# Design review: a minibinder against a bacterial RiboL-PSP-HEPN domain-containing protein

Target sequence: MTTELLPNLLKRVGQAEKEAHGILSSHEASKSRIIFLEGLLRDIRSMPVDVETYFQESIKCLEVGCIRAGMVLAWSGLFEILAERLYADKEAEIRSLRPKWKFKDLAELKEQCPESQILDVGKEVGVIKKAHLKVLHGHLATRNQCAHPTVYLPSLNVGIGYVDELIAFTKLYISP

Starting binder, 64 residues: MEEARRRFAEFAAAELRRRGVSAEDIDDLLPLFLASREPSPVLRSSPDFQSLFAILEEFLRENQ

Folding the sequences together gives this model.
């Protein structure tokens, strides 16, 4: 059982990676990851410089095997865009819906209010789309796993997929 | 690849409309789905996106 299970698992993982990336071997897997990382760098060029820098550092972390660090930085880039848009467009509505929140500016809002609650109010005021909220909470939970000293050890492919999807979110929320 | 994504976008939007999904919901779902090169486990497990994964499988079968 155990000896047969390990070879079968490795075979199935290899096939799934090939099908997801169109890669047939470890050499082709490496080339596909390089091409994929280059695609990520291209996708972030349209972003504001501050946010682009976060994603550039995120991608560099992935390249050197610091997968969790890369994922944390990507979340920070996305959340900055979401928080900036939320504050710029709906500050008065946020204050009305959360009268106990005391903040004089965006920086104080982010320091004093949990990110999860900022996401929730973002949906309530109509900035964050209903279908996106649950996915964003899932990504926040994943970021929290990366940020804690835990046994969470994501693969490079998991890290790339996470950063890719956060870049996609960021681009959607930069351009209405 | 860009042509295939455009054809899928048209197919998926039409199928979602046929199923009674509002234009607002389609606009919430489809752009994110199309922008993701490799959907995350979070997205794959999302109830809101389940129909799009099924529609993608259908599209691929009909175009293979």
């Amino acid at each position: 059982m155990t000896t047969e299970l390990l070879p079968n698992l490795l075979k199935r993982v290899g096939q799934a990676e090939k099908e997801a990336h169109g890669i047939l071997s470890s050499h082709e897997a490496s080339k596909s990851r390089i091409i994929f990382l280059e695609g990520l760098l291209r996708d972030i060029r349209s972003m504001p410089v501050d946010v682009e820098t976060y994603f550039q550092e995120s991608i560099k972390c992935l390249e050197v095997g610091c997968i969790r660090a890369g994922m944390v930085l990507a979340w920070s880039g996305l959340f900055e865009i979401l928080a900036e848009r939320l504050y710029a467009d709906k500050e008065a509505e946020i204050r009305s819906l959360r009268p106990k929140w005391k903040f004089k500016d965006l920086a104080e809002l982010k320091e004093q209010c949990p990110e999860s609650q900022i996401l929730d109010v973002g949906k309530e005021v109509g900035v964050i789309k209903k279908a996106h909220l649950k996915v964003l909470h899932g990504h926040l939970a994943t970021r929290n796993q990366c940020a804690h000293p835990t046994v969470y050890l994501p693969s490079l492919n998991v890290g790339i997929g996470y950063v890719d999807e956060l870049i996609a979110f960021t681009k959607l929320y930069i351009s209405p | 690849m860009e042509e295939a994504r455009r054809r899928f976008a048209e197919f998926a939007a039409a199928e979602l409309r046929r199923r009674g999904v509002s234009a607002e919901d389609i606009d919430d779902l489809l752009p994110l789905f199309l922008a993701s090169r490799e959907p995350s486990p979070v997205l794959r497990s999302s109830p809101d996106f389940q129909s799009l994964f099924a529609i993608l499988e259908e599209f691929l079968r009909e175009n293979q």

The site on this RiboL-PSP-HEPN domain-containing protein is mostly helical. The binder's second helix sets Leu32 against target Phe169 and Leu172, and Asp28 against target Lys129. The following loop meets target Phe36, Asp164 and Glu165. Val42, in the binder's third helix, rests on target Val135, Gly138 and His139, while the fourth helix touches target Ala131.

All structures and effects on binding here are computational predictions, not measurements. Each step mutates the parent sequence, meaning the best design up to that point.

## Step 1: L32A

For the binder carrying L32A, predicted association is strongly disfavored relative to the parent sequence. Binder Leu32 lies against target Phe169 and Leu172, and with alanine there the binder has no reliable placement. A methyl group is probably too short to cover this hydrophobic patch.

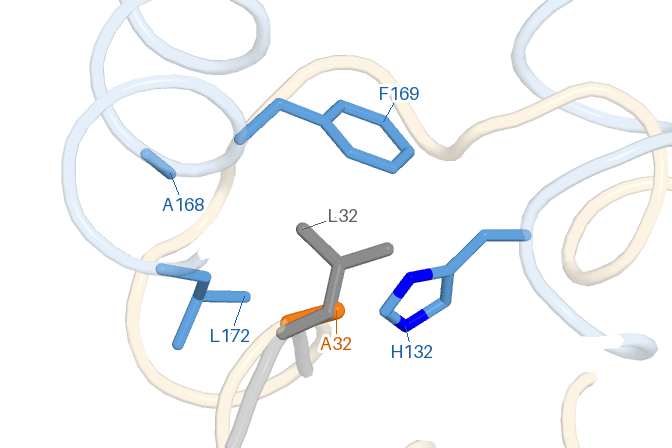
L32A overlaid on the parent pose near target His132, Ala168, Phe169 and Leu172, with the old side chain gray, the new one orange and target residues blue. The close-ups each come from a single predicted structure, whose polar contacts are dashed; some don't hold up in repeat predictions, and the text doesn't count them.

## Step 2: D48R

Introducing D48R sharply decreases predicted affinity. Asp48, in the binder's fourth helix, touches target Ala131, whereas the arginine variant finds no convincing orientation. Target Lys129, Lys130 and Lys134 flank that alanine, so a long cationic side chain may be repelled.

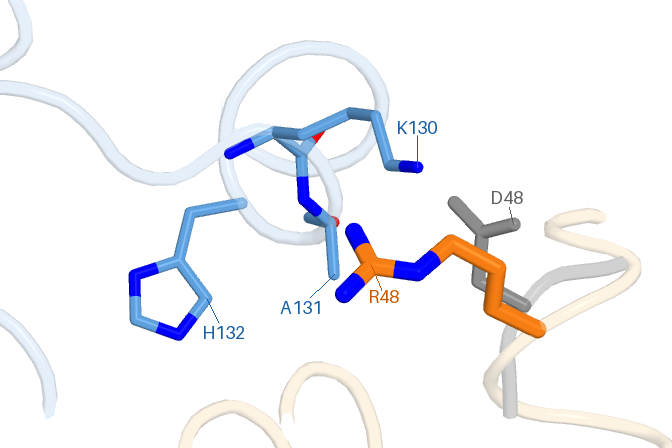
D48R overlaid on the parent pose, beside target Lys130, Ala131 and His132.

## Step 3: E38Q+F49P

The E38Q+F49P variant is expected to associate far less readily than the parent sequence. Binder Glu38, in the loop, only grazes target Phe36, Gly161 and Asp164, while binder Phe49 leans on target Ala131. The variant's contacts are uncertain. Proline could distort the fourth helix, but its effect cannot be separated from the lost charge at position 38.

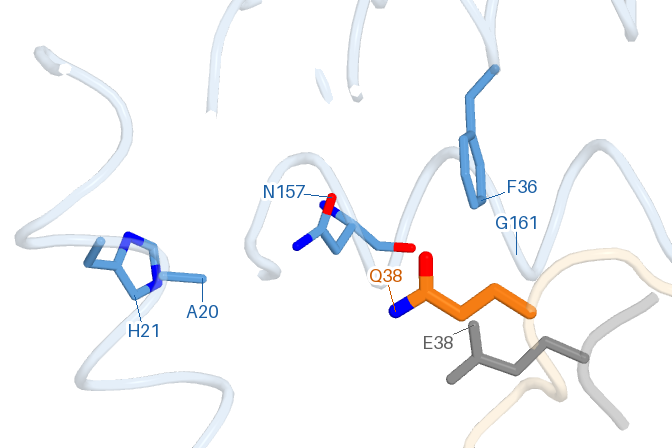
E38Q, shown with target Phe36, Asn157 and Gly161.

## Step 4: D25L+D28Y

Due to D25L+D28Y, the modelled interaction is severely undermined. In the binder's second helix, Asp25 brushes target Lys130, and Asp28 makes a salt bridge to target Lys129 and a backbone hydrogen bond with target His132. The variant cannot be placed with confidence. Trading acids for bulky neutral groups plausibly spoils the match to this lysine-rich edge.

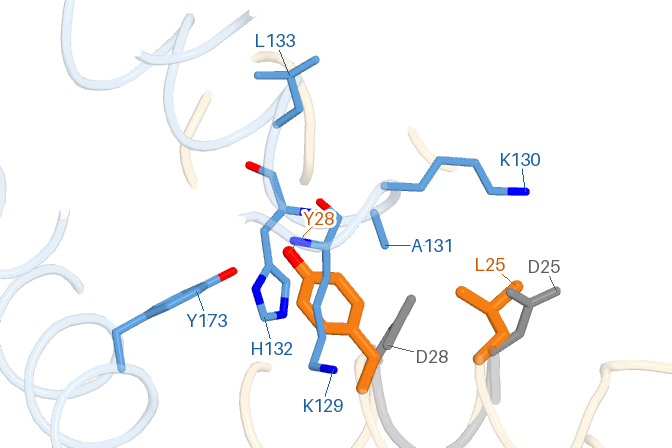
D25L+D28Y overlaid on the parent pose, near target Lys129, Lys130, His132 and Tyr173.

## Step 5: R37A+E38I

The interaction made by the R37A+E38I variant loses much of its predicted strength. Binder Arg37 lies against target Phe36 and forms salt bridges with target Asp43 and Asp164. Alanine offers neither that reach nor that charge, and isoleucine makes the neighboring loop position hydrophobic. No dependable arrangement emerges, and either mutation could be responsible. The starting design remains the parent sequence.

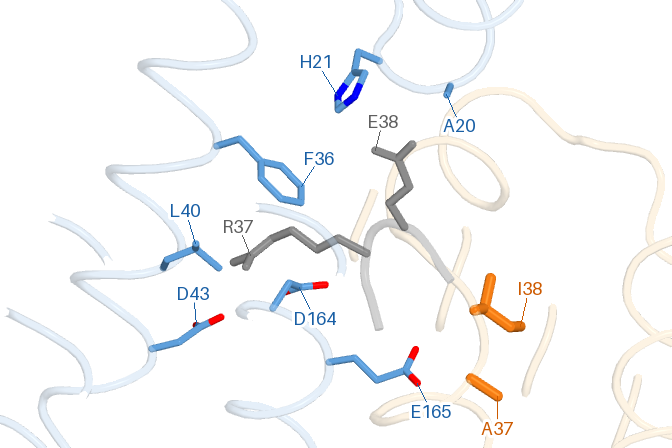
R37A+E38I overlaid on the parent pose, with target Phe36, Leu40, Asp43 and Asp164.

## Step 6: R37H

For the binder carrying R37H, predicted association is strongly favored over the parent sequence. Histidine gives up arginine's salt bridges to target Asp43 and Asp164, keeps the backbone hydrogen bond with Asp164, and nestles against target Leu40 as well as Phe36. The binder also shifts: its Leu32 reaches target His132, and its Glu38 gains a salt bridge to target Arg33 and a backbone hydrogen bond with target Asp164.

A compact ring seems to suit this hydrophobic spot better than a long charged chain, perhaps by letting the whole loop settle differently. R37H is carried forward.

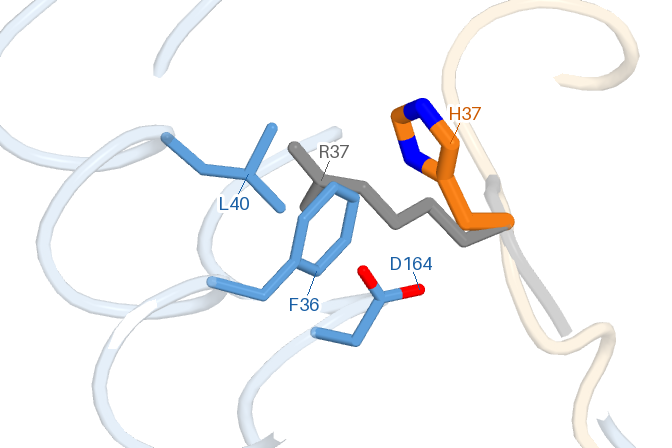
R37H, with the previous binder overlaid on the new pose, beside target Phe36, Leu40 and Asp164.

## Step 7: S36V+S51V

Introducing S36V+S51V increases predicted affinity. At binder loop position 36, a hydrogen bond to target Glu165 gives way to packing against the same residue, a reminder that glutamate also offers a nonpolar stem. Binder position 51, in the fourth helix, has no lasting target contact as either residue.

The pose moves again, bringing binder Leu32 onto target Ala168 and binder Phe49 onto target Val135, and adding a hydrogen bond from binder His37 to target Asp164. Val36 is the more direct explanation, but an indirect effect of Val51 is possible. Both mutations are kept.

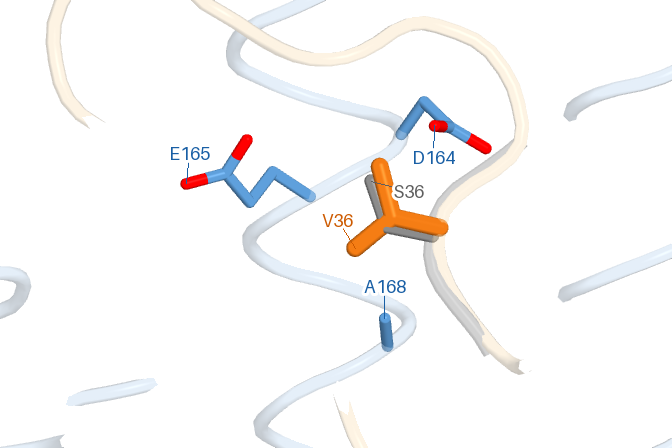
S36V, shown with target Asp164, Glu165 and Ala168.

## Step 8: P31I+S46V

Due to P31I+S46V, the modelled interaction is reinforced. Both original residues only skim the target. Now Ile31, in the binder's second helix, rests on target Leu172, and Val46, in a binder loop, lies against target Lys134 and Val135. The added nonpolar contact probably helps, and removing proline may steady the helix, though neither mutation is tested alone.

Elsewhere, binder Asp25 gains a salt bridge to target Lys130, and binder Leu29 and Glu38 gain packing against target Ala131 and Arg33, respectively. Binder Asp28 loses its salt bridge to target Lys129, and binder Leu32 and Ala35 leave target Ala168. Both mutations join the parent sequence.

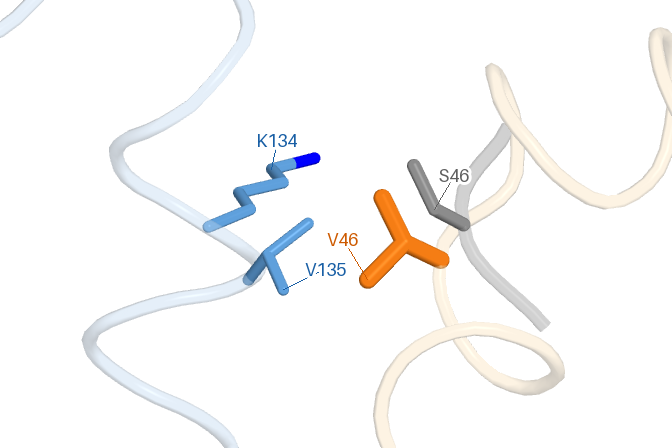
S46V, shown with target Lys134 and Val135.

## Step 9: D25Q+F59I

The interaction made by the D25Q+F59I variant is predicted to be far weaker than that of the parent sequence. Neutral glutamine cannot reproduce binder Asp25's salt bridge to target Lys130, and isoleucine removes the fourth-helix ring that touches target Leu6. Either loss may matter, and the variant's placement is too uncertain to tell.

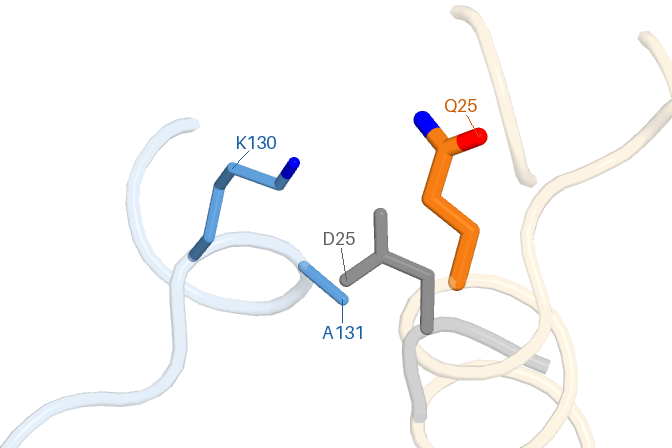
D25Q overlaid on the parent pose, beside target Lys130 and Ala131.

## Step 10: I31P+H37R

For the binder carrying I31P+H37R, which restores two starting residues, predicted association is strongly disfavored. Binder Pro31 hardly reaches target Leu172. Binder Arg37 regains its salt bridges to target Asp43 and Asp164 but lacks histidine's packing against target Thr3, Asn8 and Leu40. The pose shifts, and binder Glu38 parts from target Arg33. Together with step 6, this suggests that arginine's salt bridges are worth less than the loop arrangement histidine allows.

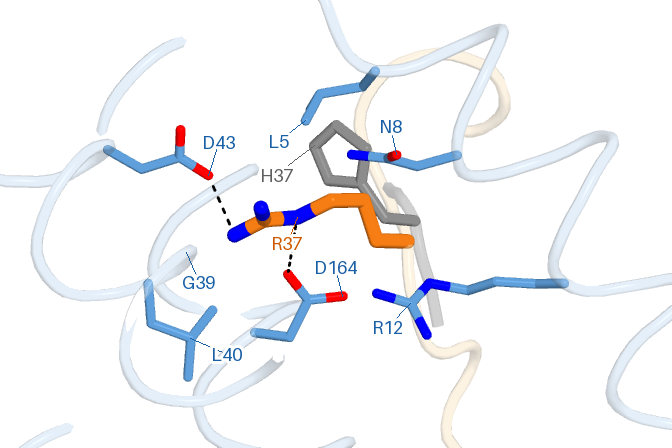
H37R, shown with target Asn8, Leu40, Asp43 and Asp164.

## Step 11: H37G+V42I

Introducing H37G+V42I decreases predicted affinity. Binder Gly37 retains the backbone hydrogen bond with target Asp164 but loses everything the ring supplies. Binder Ile42 preserves valine's contacts with target Val135, Gly138, His139 and Tyr162 and adds Thr142. The missing ring is the likelier cause, although isoleucine's own effect is unknown.

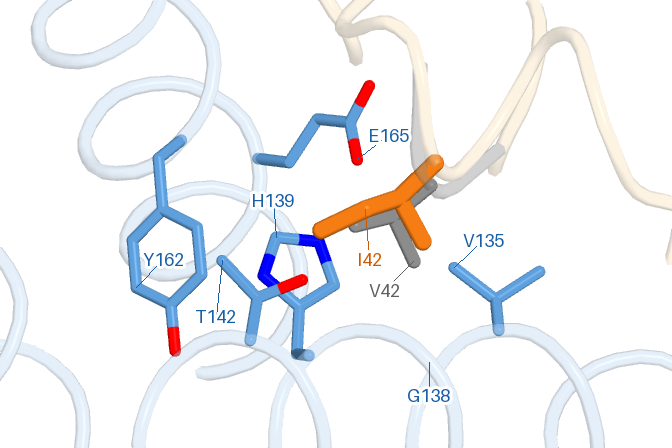
V42I, shown with target Val135, Gly138, His139, Thr142 and Tyr162.

## Step 12: H37N+V42D

The H37N+V42D variant is expected to associate much less readily than the parent sequence. Binder Asn37 keeps the hydrogen bonding to target Asp164 without histidine's packing. In a shifted pose, binder Asp42 hydrogen bonds to target His139 and Thr142 but leaves Val135 and Tyr162. Polar bonds apparently fail to repay the lost nonpolar contact, and partly burying a carboxylate may add to the cost.

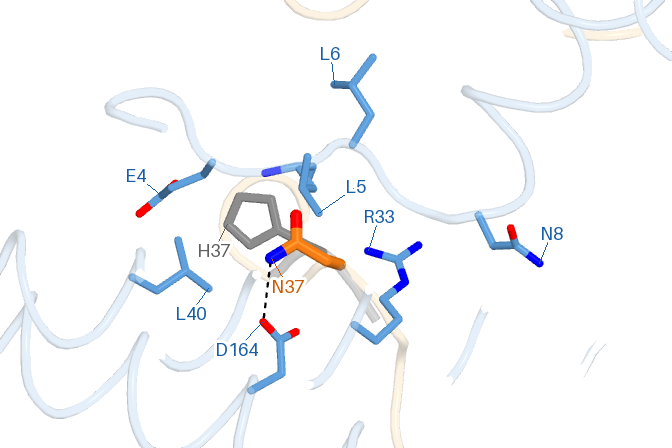
H37N, shown with target Asn8, Arg33, Leu40 and Asp164.

## Step 13: M1H+V36I

With M1H+V36I, the modelled interaction is essentially undisturbed. The binder's first residue loses its contact with target Pro7, while binder Ile36 sits against target Glu165 as valine does. Packing also lapses between binder Glu38 and target Arg33, and between binder Leu43 and target Glu165. These contacts may be minor, or opposing effects may cancel. The parent sequence keeps Met1 and Val36.

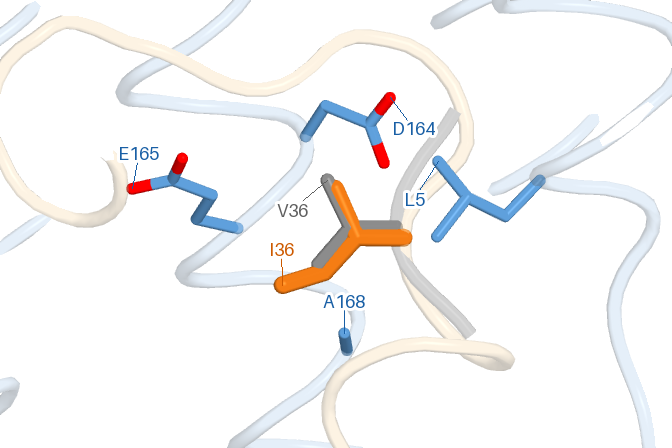
V36I, shown with target Leu5, Asp164, Glu165 and Ala168.

## Step 14: D25W+L34Q

The interaction made by the D25W+L34Q variant loses a great deal of predicted strength. Tryptophan removes binder Asp25's charge pairing with target Lys130, and no clear binding mode remains. Binder Leu34 only brushes target Leu5, so its contacts say little about glutamine's effect. Every replacement of Asp25 so far fares poorly, but always alongside another mutation.

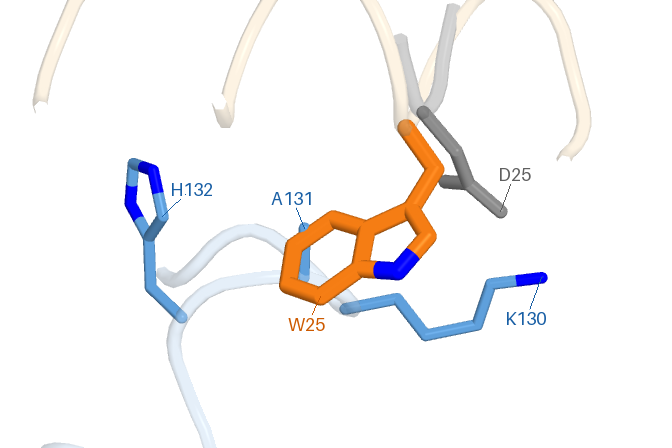
D25W overlaid on the parent pose, near target Lys130, Ala131 and His132.

## Step 15: E38F+S40E

For the binder carrying E38F+S40E, predicted association is heavily disfavored. In the parent's loop, Glu38 forms salt bridges with target Arg12 and Arg33, while Ser40 fits against target Gly161 and hydrogen bonds to target Glu165. The variant has no trustworthy pose. Phenylalanine cannot make those salt bridges, and a glutamate at binder position 40 may crowd the site and repel target Glu165.

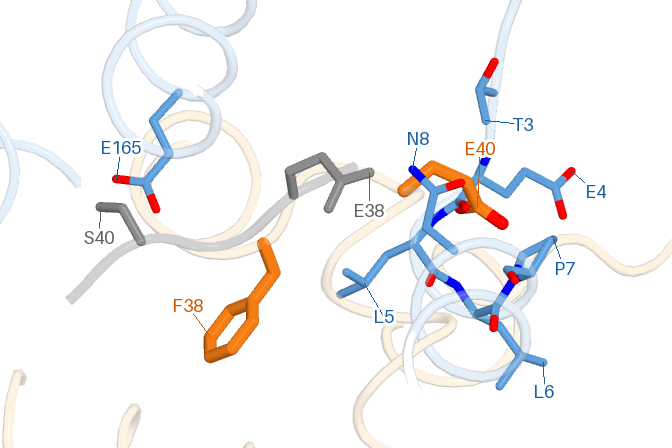
E38F+S40E overlaid on the parent pose, with target Thr3 through Asn8 and Glu165.

## Step 16: D28R

Introducing D28R greatly decreases predicted affinity. Binder Asp28 touches target Lys129 and makes a backbone hydrogen bond with target His132, whereas the variant's placement is unresolved. Although this parent sequence has no salt bridge at position 28, arginine probably brings unwelcome charge and bulk close to the target's lysines.

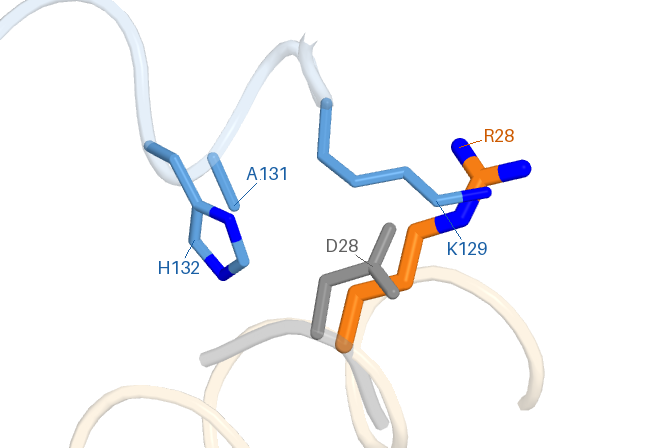
D28R overlaid on the parent pose, beside target Lys129, Ala131 and His132.

## Step 17: V42N

The V42N variant is expected to associate far less readily than the parent sequence. Binder Val42 sits among target Val135, Gly138, His139 and Tyr162, and with asparagine the binder lacks a well-defined position. The two side chains are similar in size, so polarity is the likely problem, consistent with the aspartate in step 12.

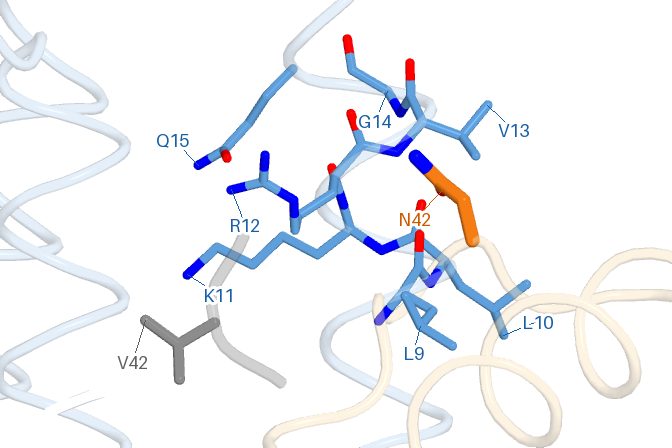
V42N overlaid on the parent pose, with target Leu9 through Gln15.

## Step 18: L29W+P41Y

Due to L29W+P41Y, the modelled interaction is badly undermined. Binder Leu29 rests on target Ala131, and binder Pro41, at the start of the third helix, on target Val158. No new contacts can be assigned reliably. Large aromatics may overfill these spots, and losing proline may loosen the entry into the helix. Neither mutation is kept.

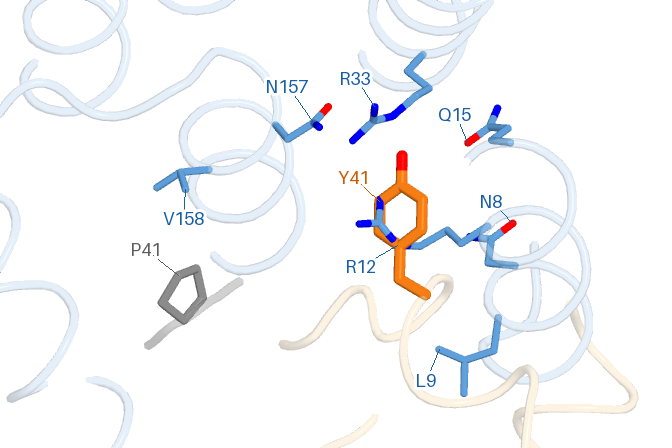
P41Y overlaid on the parent pose, with target Arg12, Arg33, Asn157 and Val158.

## The design carrying P31I+S36V+R37H+S46V+S51V

The best design is the one reached in step 8, which is predicted to bind far better than the starting binder.

Its sequence: MEEARRRFAEFAAAELRRRGVSAEDIDDLLILFLAVHEPSPVLRSVPDFQVLFAILEEFLRENQ

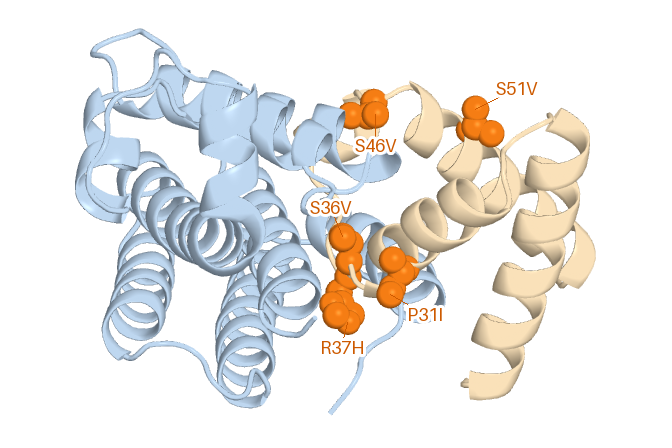
The whole final complex, with the target pale blue, the binder pale orange and the side chains that differ from the start as orange spheres.

## What this target wants from a binder

The predictions favor aliphatic side chains on two target patches. Binder Leu32, joined by Ile31, covers the patch formed by target Phe169 and Leu172. Binder Val42, joined by Val46, covers the surface around target Val135. Single mutations argue against shrinking position 32 or making position 42 polar, while the support for Ile31 and Val46 comes only from combined changes.

In the binder's central loop, the clearest preference is for histidine at 37, packed against target Phe36 and Leu40 and hydrogen bonded to target Asp164. It outperforms arginine despite the latter's salt bridges. Paired mutations suggest valine or isoleucine at binder position 36, an acid at 38 facing target Arg12 and Arg33, and a small hydrogen bond donor at 40 facing target Glu165.

Near target Lys129 through Lys134, the predictions favor keeping binder Asp28 and Asp48, and probably Asp25. Arginine at 28 or 48 is strongly disfavored. With less certainty, they also advise against proline at binder position 49 and large aromatics at 29 and 41.